Mutating a nanobody against a Gp49-like protein

The target is a Gp49-like PF05973 family protein from Eubacteriales: MYNIYFYKDKDGKEPVAEYIIGLSDKKDKDSRIKLNKIRDYIKVLSEYGTKAGEPYLKHLDGDIWELRPLRDRILFVGWKNGSFVLLHQFMKKTQKTPKREIEKAKRELSDLIERGMNYE

The starting binder is a nanobody of 123 residues: QVQLVESGGGLVQAGGSLRLSCAASGRTSSIAQTAWFRQAPGKEREFVAAVRSDGGTRYADSVKGRFTISRDNAKNTVFLQMNSLKPEDTAVYYCAASLLDLSFVPSSYFAYWGQGTQVTVSS

In silico complex, binder last:
């Protein structure tokens, strides 16, 4: 089992958690399906780690991985003590993950390292 | 984004009953499951019971048949009915909520916590 944490930036924002909350506030069928898939894929990550493989997740570059629930992409990294940190979400528009999203995830990882985030 | 407040704790004799309440406020539609944990002095915090937003429930073996978790959707409140209380049920009881409905419920999966309410069961 792997602990799952939400990245919190220096302003206190948690991009993945805020996305989940936003979906839960909507009452339409598509939002409910997205939310269920995201929760299911996070559960797979928690149970199997990166060994889950495709179609659940994929390695991108360096330390950066992505979860692949439907058209949502959640970039994440391995962290201390058998854990993962979910960095941010974006919607898939092309087959390859845009370079800007990978670079954003690398900046988020650098922020985690620099601030020495303490997850309990 | 979510605040939890426990109430209903107190002192009770063995064999008695208490009902704990956990009132949630803020962005409560985001909650995928609510759980009760407890911690006795000198012991690790342990899972007691959980209810999912779809109504599914789970219980620790030590409380099955004695405790019932339930939810009042209209008031965003989760209850723990504790019957046939034993001295070993003495602990601080914490309400916790998660954005995730993970099958395994370690305390680390819960993002929101109340401050706890003391339950003391005397012999």
């Amino acid at each position: 089992m792997y602990n799952i944490y939400f990245y919190k930036d220096k302003d206190g924002k948690e991009p993945v958690a805020e996305y989940i909350i936003g979906l839960s506030d909507k009452k339409d069928k598509d939002s409910r399906i997205k939310l269920n898939k995201i929760r299911d894929y996070i559960k797979v990550l928690s149970e199997y780690g990166t060994k889950a493989g495709e179609p659940y997740l994929k390695h991108l570059d360096g330390d950066i991985w992505e979860l692949r629930p439907l058209r949502d992409r959640i970039l994440f990294v391995g962290w201390k003590n058998g854990s993962f940190v979910l960095l941010h979400q974006f919607m898939k528009k092309t087959q390859k993950t845009p370079k800007r999203e990978i670079e954003k995830a690398k900046r988020e990882l650098s922020d985690l390292i620099e601030r020495g985030m303490n997850y309990e | 984004q979510v605040q939890l407040v426990e109430s209903g704790g107190g002192l009770v004799q063995a064999g008695g009953s208490l009902r704990l309440s956990c009132a949630a406020s803020g962005r409560t539609s985001s909650i995928a499951q609510t759980a009760w944990f407890r911690q006795a002095p000198g012991k690790e915090r342990e899972f007691v019971a959980a209810v999912r937003s779809d109504g599914g429930t789970r219980y620790a073996d030590s409380v099955k048949g004695r405790f019932t978790i339930s939810r009042d959707n209209a008031k965003n409140t989760v209850f723990l009915q504790m019957n046939s209380l034993k001295p070993e049920d003495t602990a601080v009881y914490y309400c916790a909520a998660s954005l995730l409905d993970l099958s395994f419920v370690p305390s680390s999966y819960f993002a929101y916590w109340g401050q706890g309410t003391q339950v003391t069961v005397s012999s």

At the site, a helical surface bearing target Ala17, Ile21, Arg39, Ile42 and Lys43 lies beside a strand that includes Asn3 and Phe6. The binder reaches it mainly through its CDR1 and CDR3 loops. All mutations are in the binder, and numbering is sequential along each chain, with no antibody scheme. Every structure and every verdict on binding here is computed, not measured.

1. What happens on changing serine 30 to tyrosine, aspartate 101 to glutamine and leucine 102 to tryptophan? Result: The variant is predicted to bind more weakly than the start. In CDR1, Ser30 rests on target Ile21 and makes backbone hydrogen bonds to Ser24 and Arg39; in CDR3, Leu102 lies against target Lys43 and Ser46. Large rings may crowd these spots, but the variant has no reliable pose to confirm it.

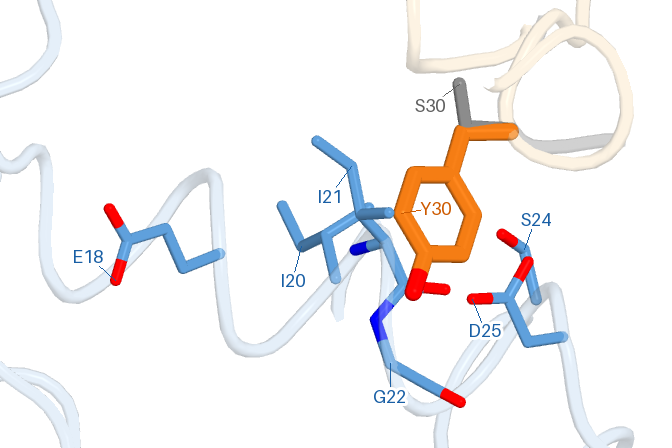
Serine 30 to tyrosine, overlaid on the earlier pose, with the old side chain gray, the new one orange and target residues including Ile21 and Ser24 blue. Throughout, dashed lines are the polar contacts of just the one model drawn; the description keeps to bonds found in a majority of the models.

2. How about arginine 27 to tyrosine, leucine 99 to methionine and aspartate 101 to asparagine? Result: The predicted effect is negative. Binder Arg27 forms a salt bridge with target Asp25, while binder Leu99 sits against target Phe6, Ala17 and Ile21. Tyrosine cannot supply that charge and methionine is more flexible than leucine, though where either settles is uncertain.

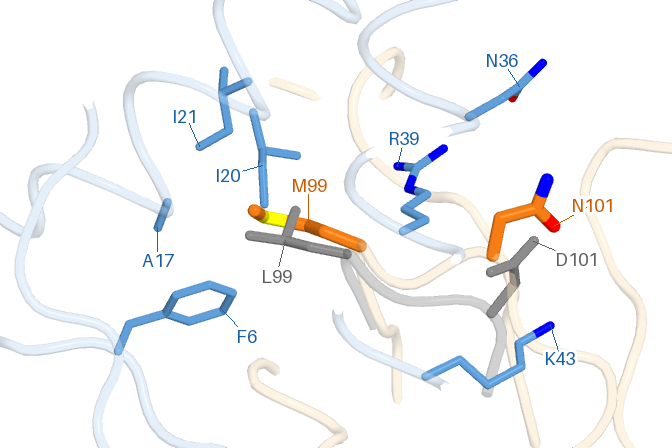
Leucine 99 to methionine and aspartate 101 to asparagine, overlaid on the earlier pose near target Phe6, Ile21 and Arg39.

3. Does pairing serine 30 to arginine with aspartate 101 to glutamine help? Result: The pair comes out behind in the prediction. Binder Asp101 only grazes target Arg39 and Lys43, but both mutations make the binder more positive near these basic residues. With no dependable pose, repulsion remains a guess.

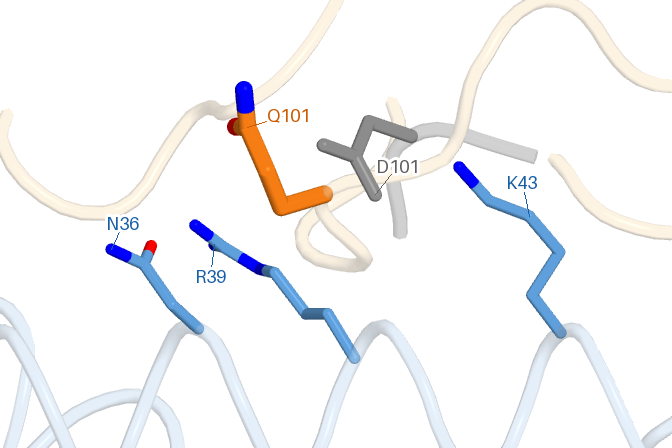
Aspartate 101 to glutamine, overlaid on the earlier pose near target Asn36, Arg39 and Lys43.

4. What of serine 29 to glycine and leucine 102 to phenylalanine? Result: Predicted binding is weaker. Binder Ser29 hydrogen bonds to target Asp25, and glycine has no hydroxyl to offer. Phenylalanine may also fit less well by target Lys43 and Ser46, but the new contacts are unresolved.

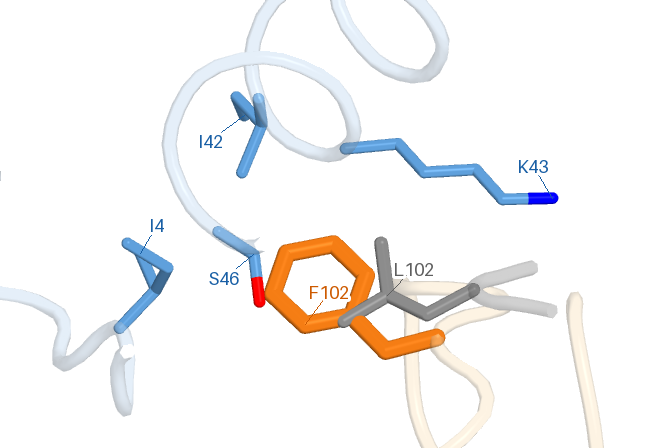
Leucine 102 to phenylalanine beside target Ile42, Lys43 and Ser46.

5. How do aspartate 101 to glycine and leucine 102 to glutamine fare? Result: They fall behind in the prediction. Glycine may loosen CDR3, and polar glutamine may pack less well than leucine along target Lys43. The model cannot place this variant with confidence.

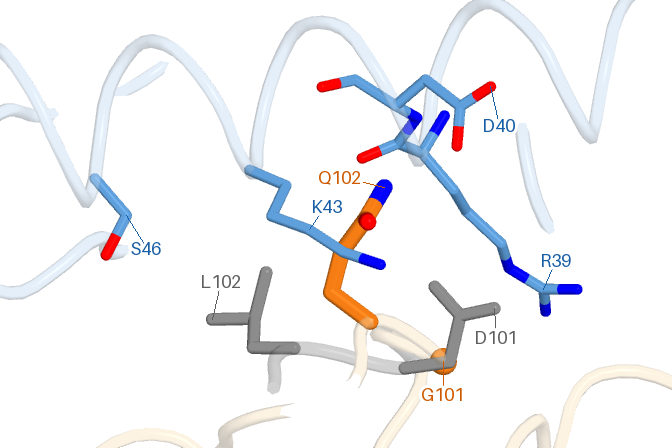
Aspartate 101 to glycine and leucine 102 to glutamine, overlaid on the earlier pose near target Arg39, Lys43 and Ser46.

6. What follows from serine 30 to lysine and alanine 32 to phenylalanine? Result: The variant is expected to bind more weakly. Both original residues contact target Arg39, so an added positive charge or a bulky ring could be unwelcome there. The pose is too uncertain to tell.

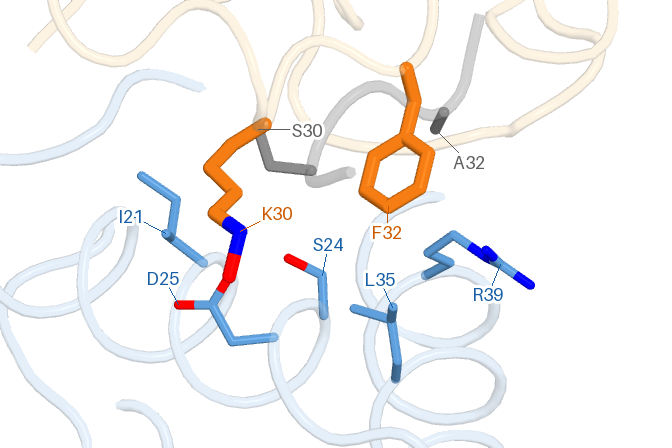
Serine 30 to lysine and alanine 32 to phenylalanine near target Ile21, Ser24 and Arg39.

7. And serine 30 to alanine, aspartate 101 to proline and tyrosine 109 to phenylalanine? Result: This round has a negative predicted effect. Binder Tyr109 leans on target Asn3 and hydrogen bonds to Ser46 and the backbone of Tyr2. Losing its hydroxyl could matter, as could proline's constraint on the loop, but no trustworthy pose emerges.

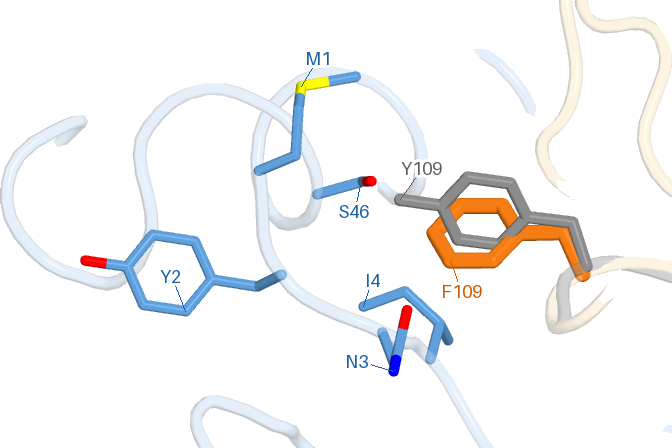
Tyrosine 109 to phenylalanine, overlaid on the earlier pose near target Tyr2, Asn3 and Ser46.

8. What do serine 53 to tryptophan, serine 103 to arginine and phenylalanine 104 to tyrosine do? Result: Predicted binding is about the same, and the start remains the running best. Binder position 53, in CDR2, makes no lasting contact either way. Binder Arg103 only brushes target Glu47, and either ring at 104 lies on target Met1, so little changes at the interface.

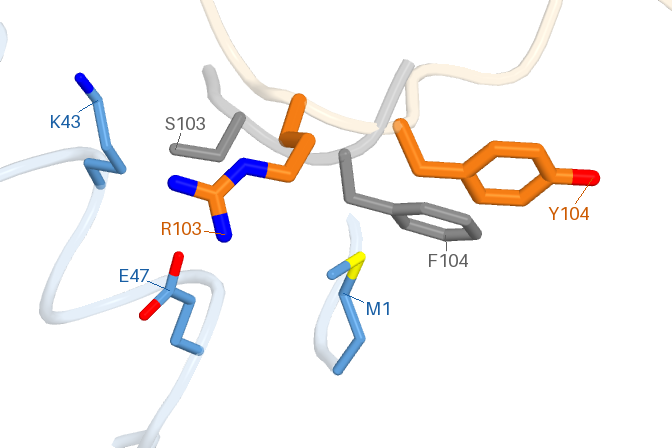
Serine 103 to arginine and phenylalanine 104 to tyrosine near target Met1, Lys43 and Glu47.

9. Where do serine 29 to alanine, leucine 100 to tyrosine and tyrosine 112 to glutamate lead? Result: The variant is predicted to bind more weakly. Binder Leu100 nestles against target Phe6 and Ile42, where tyrosine may be too large. Alanine also removes a hydroxyl near target Asp25, and glutamate could bring charge toward nonpolar Ile21, although the new arrangement is unclear.

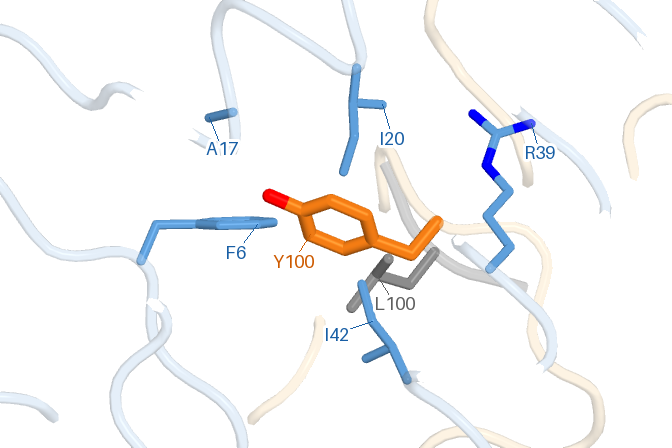
Leucine 100 to tyrosine, overlaid on the earlier pose near target Phe6, Arg39 and Ile42.

10. How about phenylalanine 104 to leucine with alanine 111 to phenylalanine? Result: The pair comes out ahead in the prediction and becomes the running best. In CDR3, Ala111 had no stable contact, whereas Phe111 covers target Phe6, Ala17, Ile20 and Ile21. Burying that hydrophobic patch plausibly helps, but binder Leu104 also extends its position's reach from target Met1 to Tyr2 and Asn3. The pose shifts: binder Gln1 gains a backbone hydrogen bond to target Asp25, while binder Arg27 loses its salt bridge and ends up beside target Lys27.

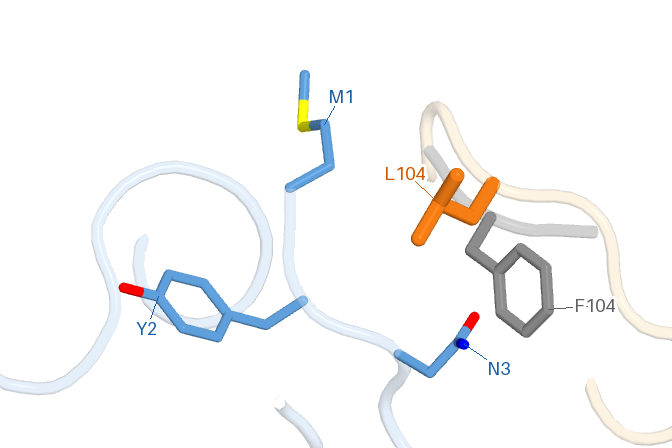
Phenylalanine 104 to leucine near target Met1, Tyr2 and Asn3, with the old binder overlaid on the new pose.

11. What comes of arginine 27 to asparagine and leucine 104 to phenylalanine? Result: The design is predicted to bind more tightly, and both mutations carry forward. Neutral binder Asn27 hydrogen bonds to the backbone of target Ser24 and Lys26, probably relieving repulsion from target Lys27. The restored binder Phe104 only skims the target, but binder Tyr109 moves from target Ile4 to Tyr5 and the backbone of Phe6, so the credit cannot be assigned to either mutation.

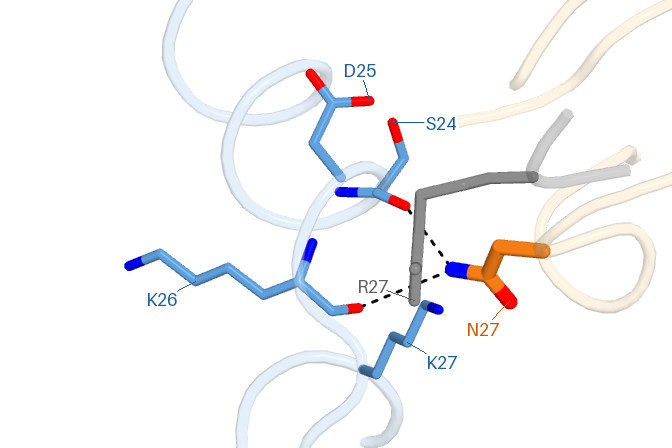
Arginine 27 to asparagine beside target Ser24, Asp25, Lys26 and Lys27.

12. Do leucine 99 to tyrosine, aspartate 101 to threonine and phenylalanine 104 to leucine help? Result: The predicted effect is strongly negative. In the running best, Leu99 fits against target Ile20, Ile21 and Ser24, and binder Asp101 forms a salt bridge with target Lys43. Threonine forfeits that charge pairing and tyrosine may crowd the helix, though the variant cannot be placed reliably.

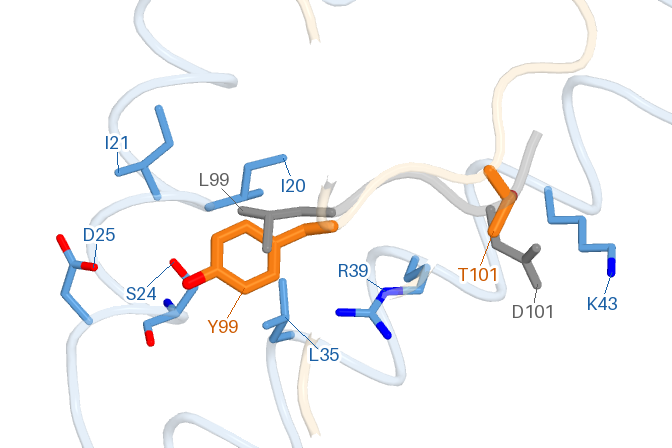
Leucine 99 to tyrosine and aspartate 101 to threonine, overlaid on the earlier pose near target Ile20, Ile21 and Lys43.

13. What about phenylalanine 104 to leucine with valine 105 to proline? Result: This variant comes out behind in the prediction. Binder Leu104 reaches target Met1, and position 105 still has no steady contact. Elsewhere, binder Asp101 loses its salt bridge and Asn27 its bond to target Lys26. Since Leu104 was part of the gain in round 10, proline reshaping the loop is a reasonable suspect.

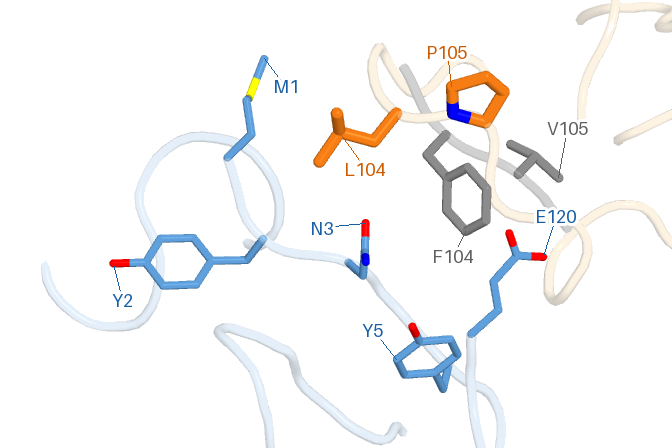
Phenylalanine 104 to leucine and valine 105 to proline near target Met1, Asn3 and Tyr5.

14. How do alanine 32 to leucine, serine 103 to leucine and proline 106 to asparagine fare? Result: The predicted effect is positive, giving a new running best. Binder Pro106 hardly met the target, but Asn106 hydrogen bonds to target Asn3 and the backbone of Ile4 and rests on Tyr5. Unlike proline, asparagine can donate hydrogen bonds, which suits an exposed strand. Binder Leu103 settles on target Met1 and binder Leu32 keeps the contact with target Arg39, so all three mutations may contribute.

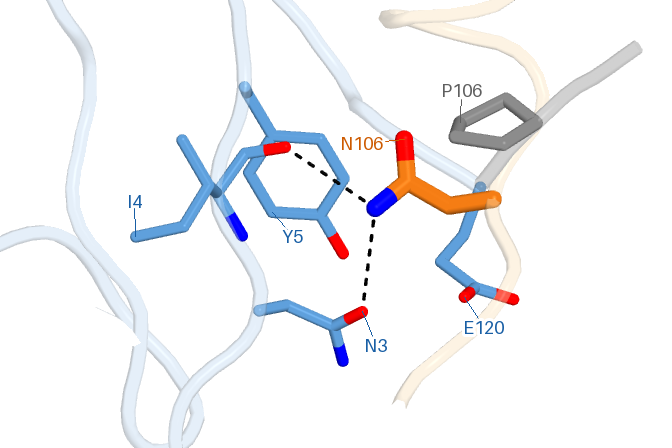
Proline 106 to asparagine beside target Asn3, Ile4 and Tyr5.

15. What happens with leucine 102 to proline, serine 108 to asparagine and phenylalanine 111 to serine? Result: The variant is predicted to bind far more weakly. Binder Leu102 had lain against target Ile4, Ile42 and Lys43, and binder Ser108 had bonded to the backbone of target Phe6. Disturbing these while taking the ring off the hydrophobic patch probably costs much of the interface; no convincing pose remains.

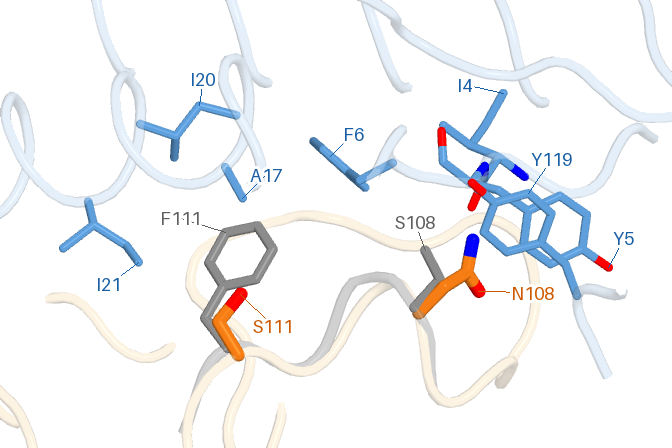
Serine 108 to asparagine and phenylalanine 111 to serine, overlaid on the earlier pose near target Tyr5, Phe6 and Ile21.

16. And serine 30 to glutamate with phenylalanine 111 to alanine? Result: They come out far behind in the prediction. Binder Glu30 gains a salt bridge with target Arg39, yet binder Ala111 reaches only Ile21 of the target's patch, and binder Asn106 loses its bond to target Ile4. A new charge pair apparently cannot make up for these losses.

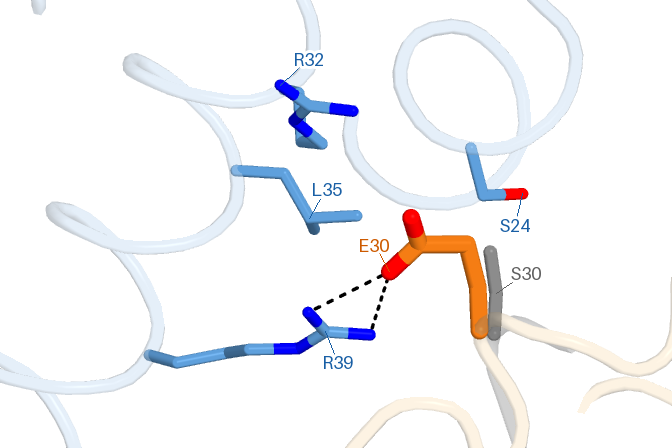
Serine 30 to glutamate near target Ser24, Leu35 and Arg39.

17. What do aspartate 101 to threonine and tyrosine 112 to tryptophan bring? Result: Predicted binding is much weaker. Local contacts do not explain it, as position 101 still grazes target Lys43 and either ring at 112 meets target Ile21. The cost may be indirect: binder Leu100 leaves target Ile42, and binder Asn106 loses its hold on target Ile4 and Tyr5.

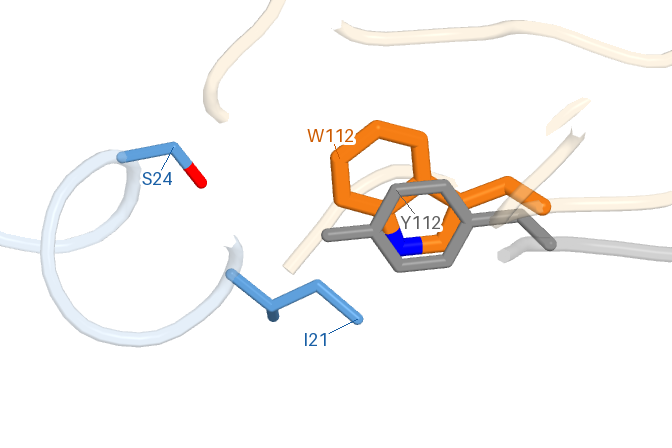
Tyrosine 112 to tryptophan beside target Ile21 and Ser24.

18. What of asparagine 27 to arginine, glutamine 33 to arginine and phenylalanine 104 to alanine? Result: The predicted effect is large and negative. Binder Arg27 again sits by the like charge of target Lys27, while binder Arg33 finds no steady partner. Alanine gives up the ring's packing on target Met1, Tyr2 and Asn3, and binder Leu100 and Asn106 lose the same contacts as in round 17. Repulsion and lost packing may both be at work.

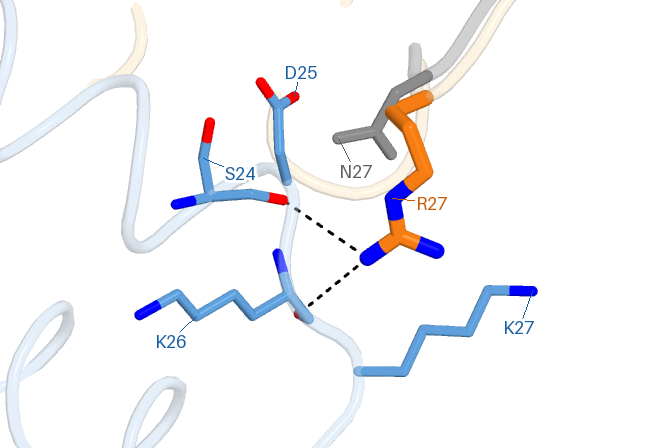
Asparagine 27 to arginine near target Ser24 and Lys27.

The overall best comes from round 14 and is predicted to bind far more tightly than the start. It carries arginine 27 to asparagine, alanine 32 to leucine, serine 103 to leucine, proline 106 to asparagine and alanine 111 to phenylalanine.

Its sequence is: QVQLVESGGGLVQAGGSLRLSCAASGNTSSILQTAWFRQAPGKEREFVAAVRSDGGTRYADSVKGRFTISRDNAKNTVFLQMNSLKPEDTAVYYCAASLLDLLFVNSSYFFYWGQGTQVTVSS

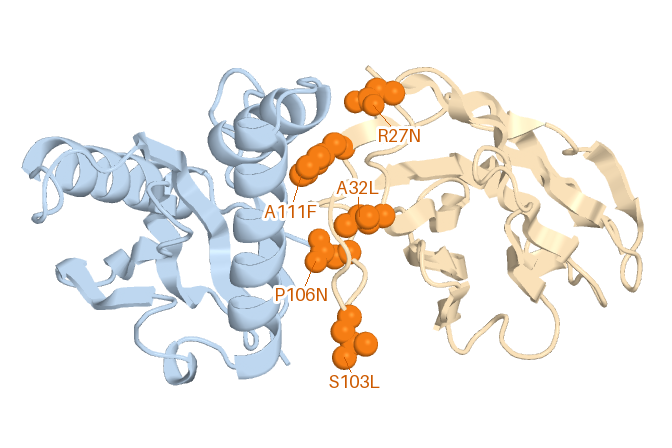
The final complex, with the target pale blue, the binder pale orange and side chains that differ from the start as orange spheres.

No mutation was tried alone, so the preferences at each position are inferences. The predictions favor a hydrophobic CDR3: a large nonpolar ring at 111 over target Phe6, Ala17, Ile20 and Ile21, leucines at 99, 100 and 102 against the helices, and nonpolar side chains at 103 and 104 by target Met1. Along the target's strand they favor small hydrogen-bonding residues, binder Asn106 and Ser108. In CDR1 they favor neutral asparagine at 27, serine at 30 and an aliphatic side chain at 32.

They disfavor shrinking binder Phe111, replacing leucines 99, 100 or 102, and placing positive charge near target Arg39 or, in the final pose, target Lys27. They also favor keeping binder Asp101: its final contact is slight, yet every variant that replaces it comes out behind in the prediction.